# Fitting a nanobody to the helices of a DUF6036 protein

A tryptophan projects from a helix of the target, a DUF6036 domain-containing protein from Sporomusaceae, and all three binding loops of the starting nanobody gather around it. Everything said here about binding, both structures and outcomes, comes from computation rather than measurement.

Target sequence: MDSRAKIVLAAQIEDPLKRQMRVAAIIATELEQKGTQAVLVGGSAVEFYTVANYLTRDIDFVVTKPDHIGEVMTGLGFKNDSGTWYLPEYQQVVVEFPKGPLDGSWERVQKVIGPDGTSVNIISVEDILIDRASGIRFWNDPDEWVKYIMVGNYDRIDWEYLEQRARDLQCDAVIQTSKEWAKEKREIFRQDSGDLQAEAEKKS

Starting nanobody: EVQLVESGGGLVQPGRSLTLSCAASGFNFRITIMGWYRQAPGKQRELVAAILRKVTFDADSVKGRFTISRDNAKNSIYLQMNSLRPEDTALYYCAASPVSGRRRYWGQGTQVTVSS

In silico complex, binder last:
């Protein structure tokens, strides 16, 4: 089955997490065949790290070699509208390619495993936290998503790396304020995260 | 267009209870952090409680007295306020923070006055 047919089948999946993961994996595979690596960033990464099992329209990829994006996406049947790639008959599937290079460490890129065993590369929790903290510091973005990411991942975060990078990028005050908040609240999150995980599995 | 409509404010005596409601539209409610903030005269707006799915957080000043909840079918959040005190007097705002992380949206506010 060619990749265009795989995309059409994936776009028909009702479960949003399973659908978005399958579509992302197909795109990443096609890009890799052209020598281009793709990494989930932005809202996709925020959604993953907060264990949200909601419908998301956007798949946000940063790639190593942007020259092949147009060829791959057009070949898969996507259309472009001002930098946003969409499928005409499956408007729940939207893909964006924020300008690279990856604002973070490629050595820390993680692999996310979907409900059906598919996998896609994702920006580290530390680097997506820096991305969002920079938005708070320099564009006055709301701070609650940084807090929710931190509380849900508190014990797995490499705080030394995160805090050093935050100092280097002048968003360390945001990181410290959010860390103090998350440390206090993580007991509440731990008790409830089992319910979130179980609910996500039931919907899949 | 994002819309947040608060209701349920009013004048109440100390020690009594009040329930605030906020009806939301114009965004994907299920993947949005929803919250209640309050602003007393001459003070900065402060977070009272927030909720994403079933995970909730409360300000220390209201812990044990206020409870945030959400109803996804009605696209609504609520704030149950028990054991009200005069220092809870404030304009209470519903707020929405979609997963994009780029802005927070605000309702118009509903006044809560706790007075003898």
């Amino acid at each position: 089955m060619d990749s265009r047919a795989k995309i059409v089948l994936a776009a028909q999946i009702e479960d949003p997490l399973k659908r978005q993961m399958r579509v992302a994996a197909i795109i990443a595979t096609e890009l890799e065949q052209k020598g281009t690596q793709a990494v989930l960033v932005g809202g996709s990464a925020v959604e993953f790290y907060t264990v949200a099992n909601y419908l998301t329209r956007d798949i946000d990829f940063v790639v190593t070699k942007p020259d092949h994006i147009g060829e791959v996406m057009t070949g898969l049947g996507f259309k472009n509208d001002s930098g946003t790639w969409y499928l005409p008959e499956y408007q729940q599937v939207v893909v964006e390619f924020p300008k690279g290079p990856l604002d973070g460490s490629w050595e820390r890129v993680q692999k996310v495993i979907g409900p059906d065993g598919t996998s896609v590369n994702i920006i580290s929790v530390e680097d997506i936290l820096i991305d969002r903290a920079s938005g708070i510091r320099f564009w006055n973005d709301p701070d609650e998503w940084v807090k929710y990411i931190m509380v849900g991942n508190y014990d797995r975060i490499d705080w030394e790396y995160l805090e050093q990078r935050a100092r280097d990028l002048q968003c360390d005050a945001v990181i410290q304020t959010s860390k103090e908040w998350a440390k206090e609240k993580r007991e509440i999150f731990r008790q409830d995260s089992g319910d979130l995980q179980a609910e996500a599995e039931k919907k899949s | 267009e994002v819309q947040l409509v608060e209701s349920g404010g009013g004048l109440v005596q100390p020690g009594r209870s009040l329930t605030l409601s906020c009806a939301a539209s114009g965004f994907n409610f299920r993947i949005t952090i929803m919250g209640w903030y309050r602003q007393a005269p001459g003070k900065q707006r402060e977070l009272v409680a927030a909720i994403l799915r079933k995970v909730t957080f409360d300000a220390d000043s209201v812990k044990g007295r206020f409870t945030i909840s959400r109803d996804n079918a009605k696209n609504s959040i609520y704030l149950q306020m028990n054991s009200l005190r005069p220092e809870d007097t404030a304009l209470y705002y519903c707020a929405a923070s979609p997963v994009s992380g780029r802005r927070r949206y605000w309702g118009q506010g509903t006044q809560v006055t706790v007075s003898s």

Numbering is sequential along each chain and follows no antibody scheme. Each step edits the parent sequence, meaning the best binder so far.

## The aromatic patch around target W145 and Y148

Step 1 changes F to I at position 57, in CDR2, and V to P at position 99, in CDR3. Binder F57 rests against target Y148, V151, W181 and K185, and V99 against target V46 and W145. As a result of these edits, predicted affinity is gained, and both are carried forward.

I57 keeps target Y148 and W181 and reaches E144 and K147. P99 adds target E47 and a backbone hydrogen bond to R132, while binder Y37 and R53 also gain contacts. A smaller side chain may seat CDR2 better, and proline may stiffen CDR3, but their contributions cannot be separated.

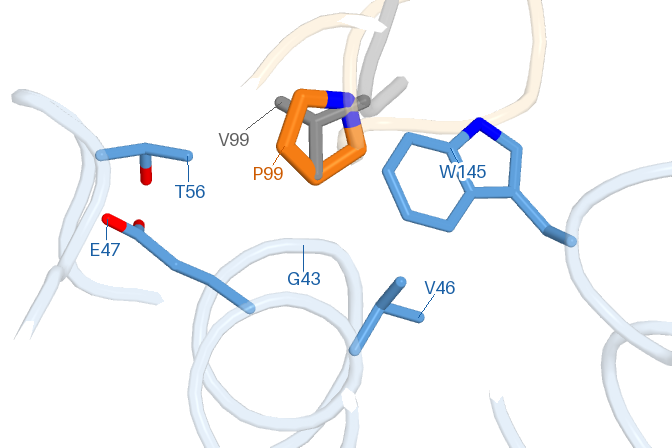
V to P at position 99 near target V46, E47 and W145, with the old side chain gray, the new one orange and target residues blue. The close-ups each come from a single predicted structure, whose polar contacts are dashed; the description keeps to bonds found in a majority of the models.

Step 2 changes R to S at position 53, in CDR2, and G to H at position 101, in CDR3. Binder R53 forms a salt bridge with target D192, hydrogen bonds to S193 and the T50 backbone, and lies along F189 and L196. G101 only grazes target R132, D141, P142 and W145. The pair is predicted to destabilize the complex and is dropped.

Neither new residue holds a lasting contact. Serine is probably too short to replace arginine, though histidine may add its own cost.

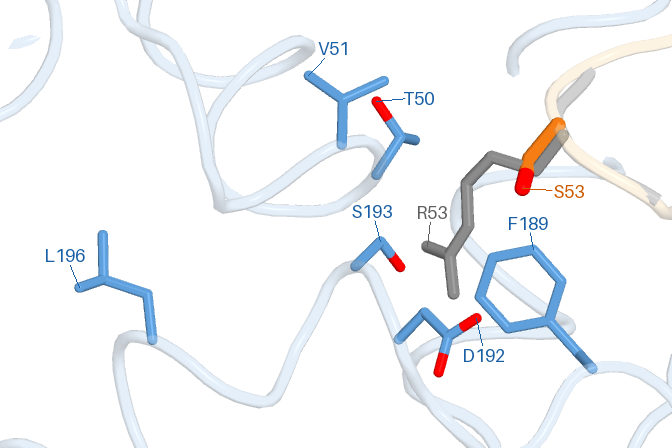
R to S at position 53, with target T50, F189, D192, S193 and L196.

Step 3 changes I to T at position 33, in CDR1, and P to A at position 99. Binder I33 sits against target E144, W145 and Y148, and P99 against V46, E47 and W145. Much weaker binding is computed, so the parent sequence stays.

The variant cannot be placed reliably on the target. A hydroxyl beside aromatic rings or a more flexible CDR3 could be responsible.

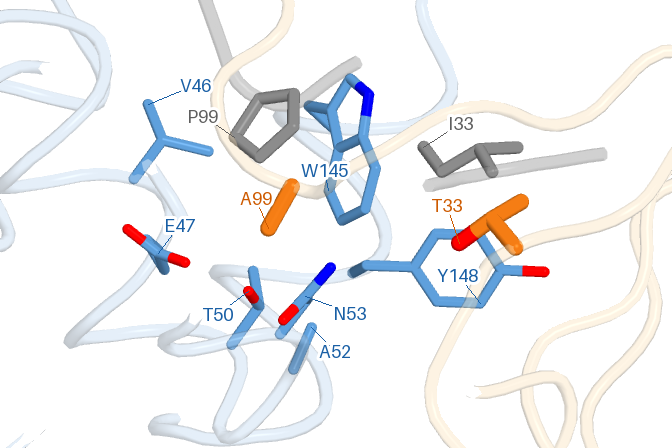
I to T at position 33 and P to A at position 99, with target V46, E47, W145 and Y148.

## The charged flanks near target D192 and D141

Step 4 changes A to G at position 50 and R to Q at position 53, both in CDR2. Binder A50 brushes target E144 and Y148, while R53 holds its network around D192. This variant is predicted to bind more loosely than the parent sequence.

G50 merely skims target Y148, and Q53 skims V51. Binder Y37 and L52 lose hydrogen bonds to target E144 and Y148, and new ones from binder S97 apparently do not compensate.

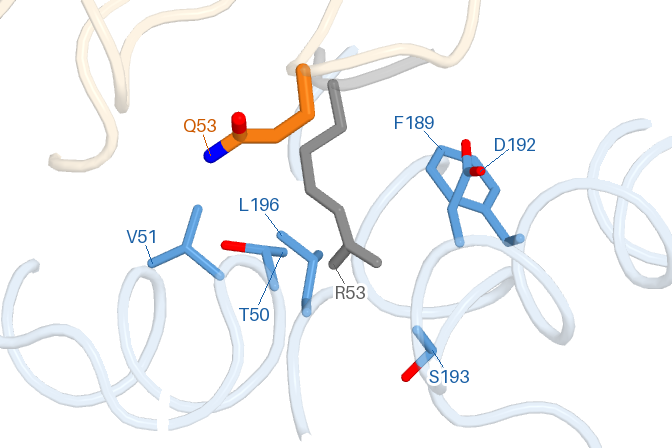
R to Q at position 53, with target V51, D192 and S193.

Step 5 changes G to E at position 101 and R to N at position 104, both in CDR3. Binder G101 lies close to target D141, and R104 leans on P142 and pairs with E144. Upon these edits, the complex is expected to form far less readily.

No dependable bound arrangement emerges. Adding an acid and removing a base beside acidic target residues plausibly creates repulsion.

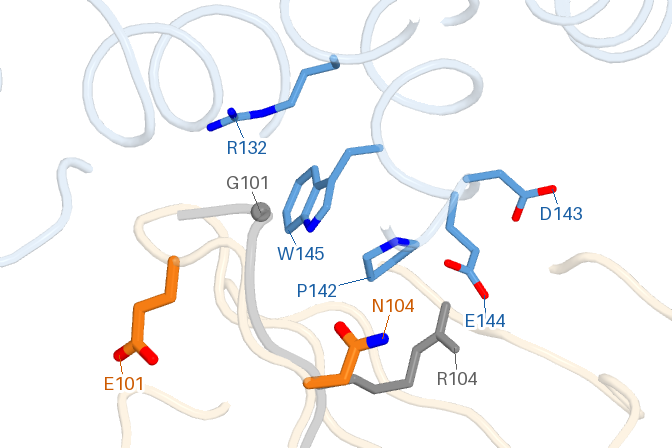
G to E at position 101 and R to N at position 104, overlaid on the parent's pose near target R132, P142, D143 and E144.

Step 6 changes only R to Q at position 53, the partner of target D192. The variant's modelled binding is weaker than that of the parent sequence.

Q53 makes just glancing contact with target V51 and D192. Glutamine can hydrogen bond, so this isolated edit suggests that arginine's charge and reach are what matter.

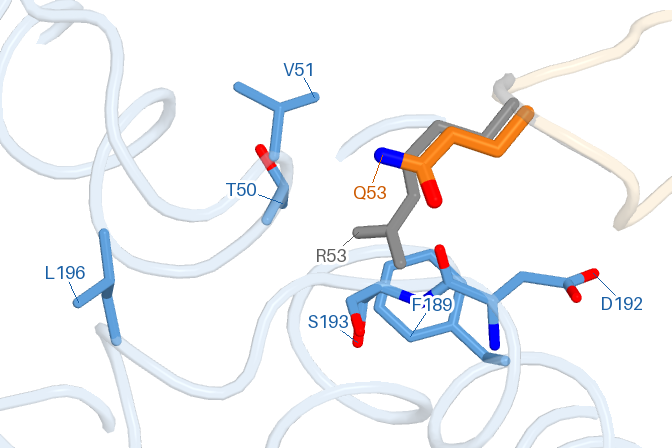
R to Q at position 53, beside target V51, F189, D192 and L196.

## Where CDR1 and CDR3 meet the target

Step 7 changes I to L at position 33, which contacts target E144, W145 and Y148, and G to D at position 101, which lightly meets target D141 and its surroundings. As a result, a great deal of predicted affinity is lost.

L33 keeps the same partners and D101 has no stable ones, so contacts alone do not explain the drop. Aspartate may be repelled by target D141, or the loop may need glycine's flexibility. Leucine's different branching could also contribute.

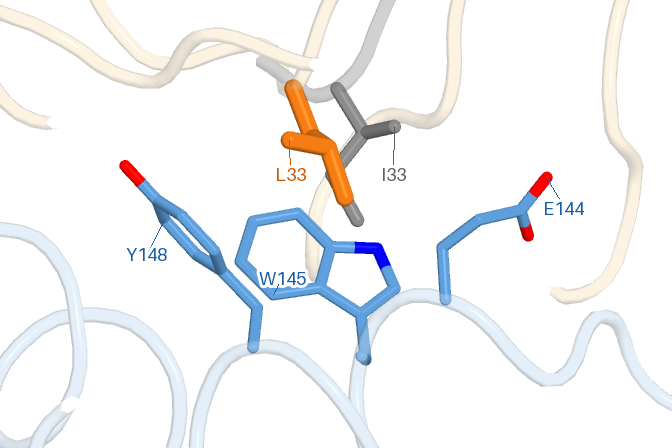
I to L at position 33, with target E144, W145 and Y148.

Step 8 changes S to G at position 100, whose backbone hydrogen bonds to target R132. The edit leaves the predicted stability of the complex about unchanged and is not kept.

G100 lightly meets target G43, V46, R132 and W145, and binder T56 gains a backbone hydrogen bond to target K185. The serine side chain seems dispensable.

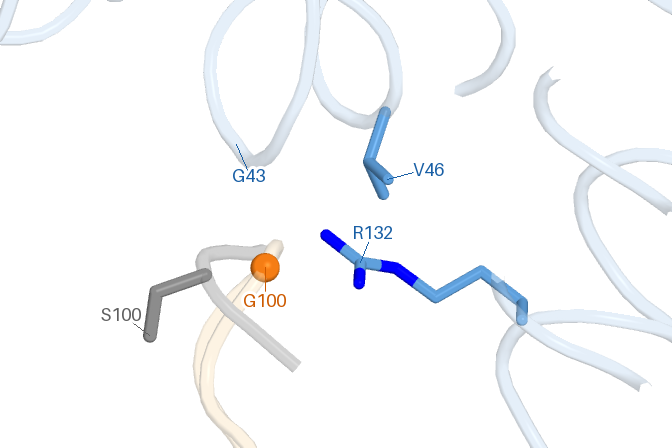
S to G at position 100, with target G43, V46 and R132.

Step 9 changes R to K at position 102. This binder arginine forms salt bridges with target D131 and D141 but also approaches the positive R132. Essentially unaltered binding is computed, and arginine stays.

K102 has no persistent partner. Perhaps the bridges are partly offset by repulsion from R132, or a nearby positive charge suffices.

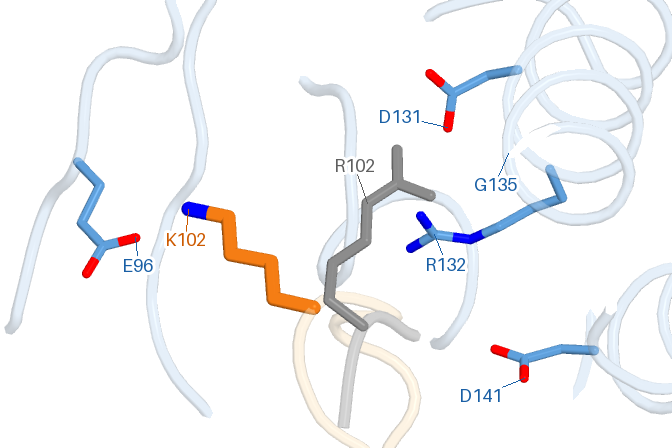
R to K at position 102, with target D131, R132 and D141.

Step 10 changes S to L at position 97, which meets target W145 through a backbone hydrogen bond. This binder is predicted to be tighter and becomes the parent sequence.

L97 retains that bond and nestles against target P142, E144 and W145. The larger nonpolar side chain probably covers proline and tryptophan surface that serine leaves open.

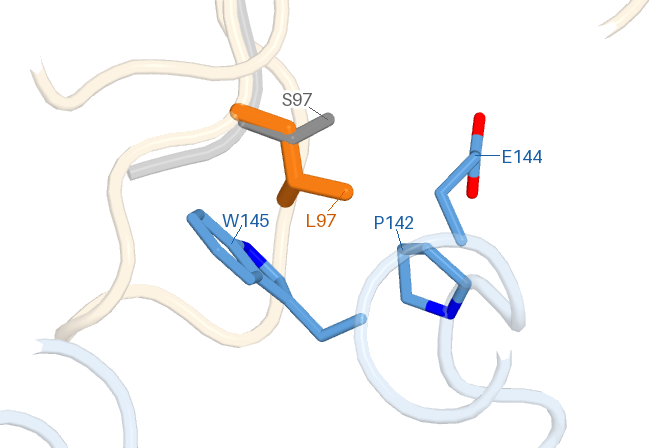
S to L at position 97, with target P142, E144 and W145.

## CDR2 along the helix bearing target F189

Step 11 changes R to S at position 53 and V to W at position 55. Binder R53 touches target D192 and L196, while V55 fits among Y148, W181, I188 and F189 and makes a backbone hydrogen bond to Y148. With these edits, the complex is predicted to form much less readily.

No trustworthy placement is found. Tryptophan may overfill valine's space, compounding the loss of arginine, but it is not tested alone.

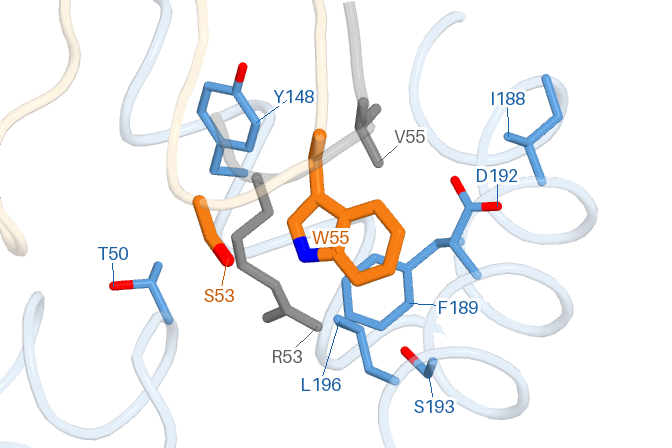
R to S at position 53 and V to W at position 55, with target Y148, I188, F189 and D192.

Step 12 changes R to Y at position 53, again replacing the residue paired with target D192. Computed binding for this variant is far weaker than that of the parent sequence.

Y53 lies against target V51 and L196, without the salt bridge. Nonpolar contact appears a poor substitute for charge pairing here.

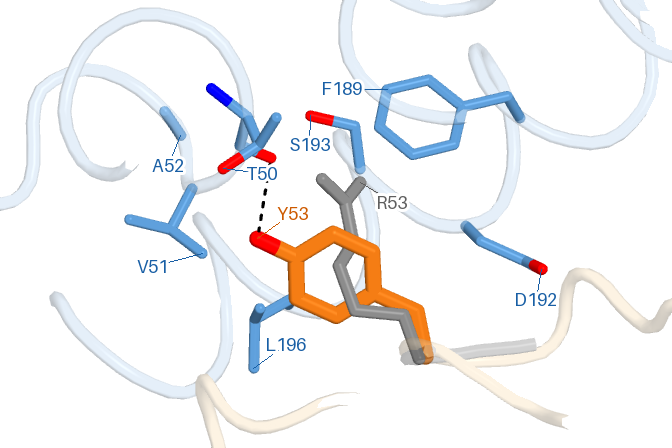
R to Y at position 53, with target V51, D192 and L196.

## Around target P142 and E144

Step 13 changes I to V at position 33 and S to G at position 100. Binder I33 contacts target E144, W145 and Y148, while S100 now only grazes G43. Predicted affinity rises as a result, and both edits enter the parent sequence.

V33 keeps the same partners, G100 takes over from P99 the backbone hydrogen bond to target R132, and binder V55 reaches target K185. Valine retains isoleucine's branching with less bulk, which may allow closer seating. The glycine edit alone is neutral in step 8, pointing toward valine, although the parent sequence differs there.

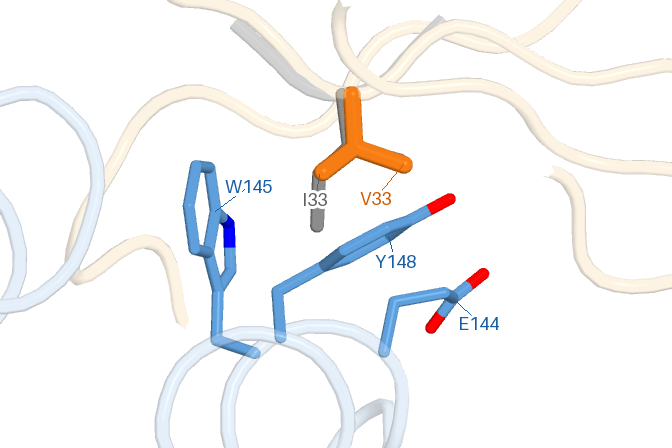
I to V at position 33, with target E144, W145 and Y148.

Step 14 changes L to N at position 97 and R to N at position 104. Binder L97 covers target P142, E144 and W145, and R104 touches P142 and pairs with E144. The modelled complex is left about as stable, and neither edit is kept.

N97 retains only the backbone bond to target W145, and N104 scarcely reaches P142. New contacts from binder T56 and R102 may compensate, but the contacts do not clearly explain this tolerance.

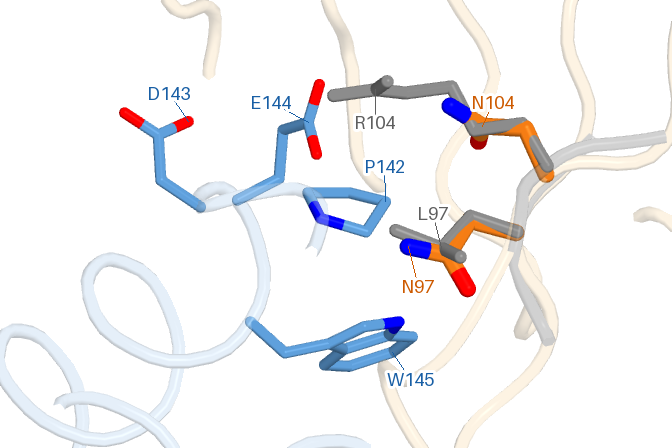
L to N at position 97 and R to N at position 104, with target P142, E144 and W145.

## The outer contacts of CDR2 and CDR3

Step 15 changes I to F at position 57 and R to W at position 102. Binder I57 touches target E144, K147, Y148 and W181, and R102 bridges D131 and D141. Binding is computed to be much weaker.

F57 loses target Y148, and W102 only brushes D141 and P142. Both a poorer fit at the aromatic patch and the lost charge are plausible causes.

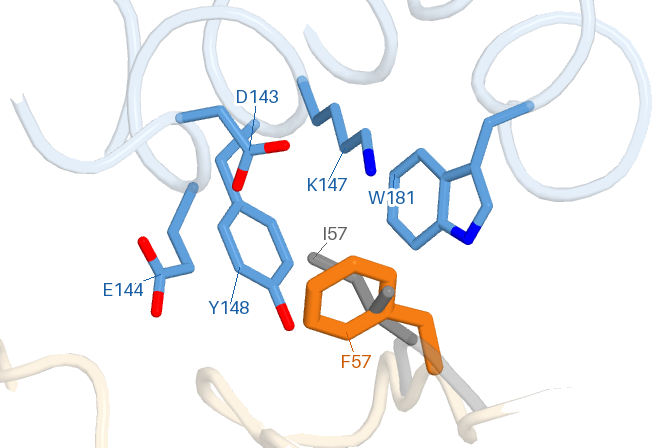
I to F at position 57, with target E144, K147, Y148 and W181.

Step 16 changes K to H at position 54 and R to V at position 104. Binder K54 rests on target D192 and pairs with D195, while R104 rests on P142 and pairs with E144. The variant is expected to bind far more loosely than the parent sequence.

H54 hydrogen bonds to target D192 and V104 still touches P142, but the salt bridges vanish, as does the packing of binder L97 against target W145. Removing positive charge from both loops probably suits this acidic surface badly.

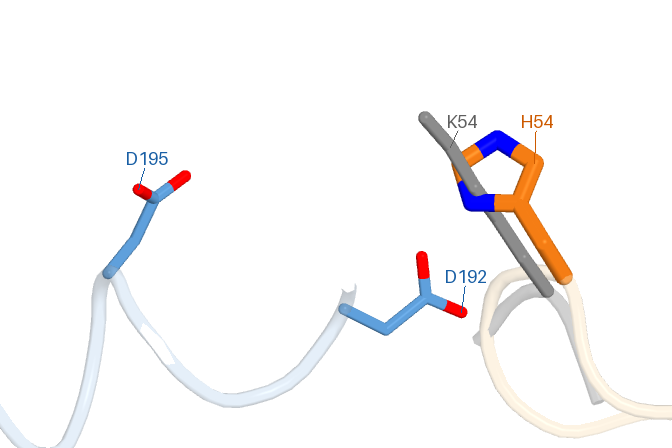
K to H at position 54, with target D192 and D195.

Step 17 changes K to A at position 54, the partner of target D195, and R to A at position 102, the partner of D131 and D141. Upon these edits, the modelled complex forms less readily.

A54 still touches target D192, while A102 hardly meets D141 and P142. Lost charge pairing is again the likely reason, with each edit's share unknown.

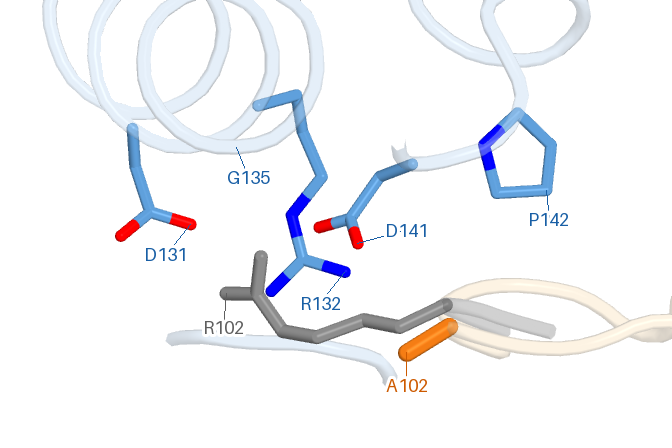
R to A at position 102, with target D131, R132, D141 and P142.

## The whole interface

The best design comes from step 13 and carries V33, I57, L97, P99 and G100. It is predicted to bind far better than the starting nanobody, with a confidently modelled interface.

Final nanobody: EVQLVESGGGLVQPGRSLTLSCAASGFNFRITVMGWYRQAPGKQRELVAAILRKVTIDADSVKGRFTISRDNAKNSIYLQMNSLRPEDTALYYCAALPPGGRRRYWGQGTQVTVSS

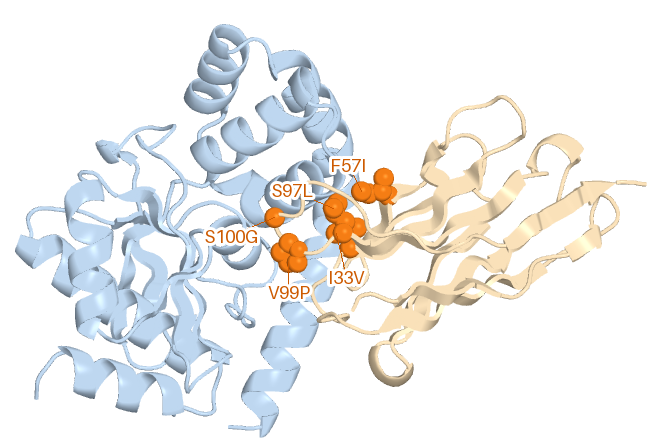
The final complex, with the target pale blue, the binder pale orange and side chains that differ from the start as orange spheres.

The predictions favor compact nonpolar side chains around target W145, Y148 and W181, supplied by binder V33, L52, V55, I57 and P99. Leucine improves on serine at position 97, though it does not appear indispensable. Around this core they favor positive charge, most clearly binder R53 facing target D192. Support for binder K54, R104 and a basic residue at 102 comes only from paired edits, and R104 can be replaced in one setting.

The predictions argue against replacing R53 or removing charge from CDR2 and CDR3 together. More tentatively, because these edits never come alone, they disfavor aromatic bulk at binder positions 55 and 57, threonine or leucine at 33, and replacing G101, especially with an acid.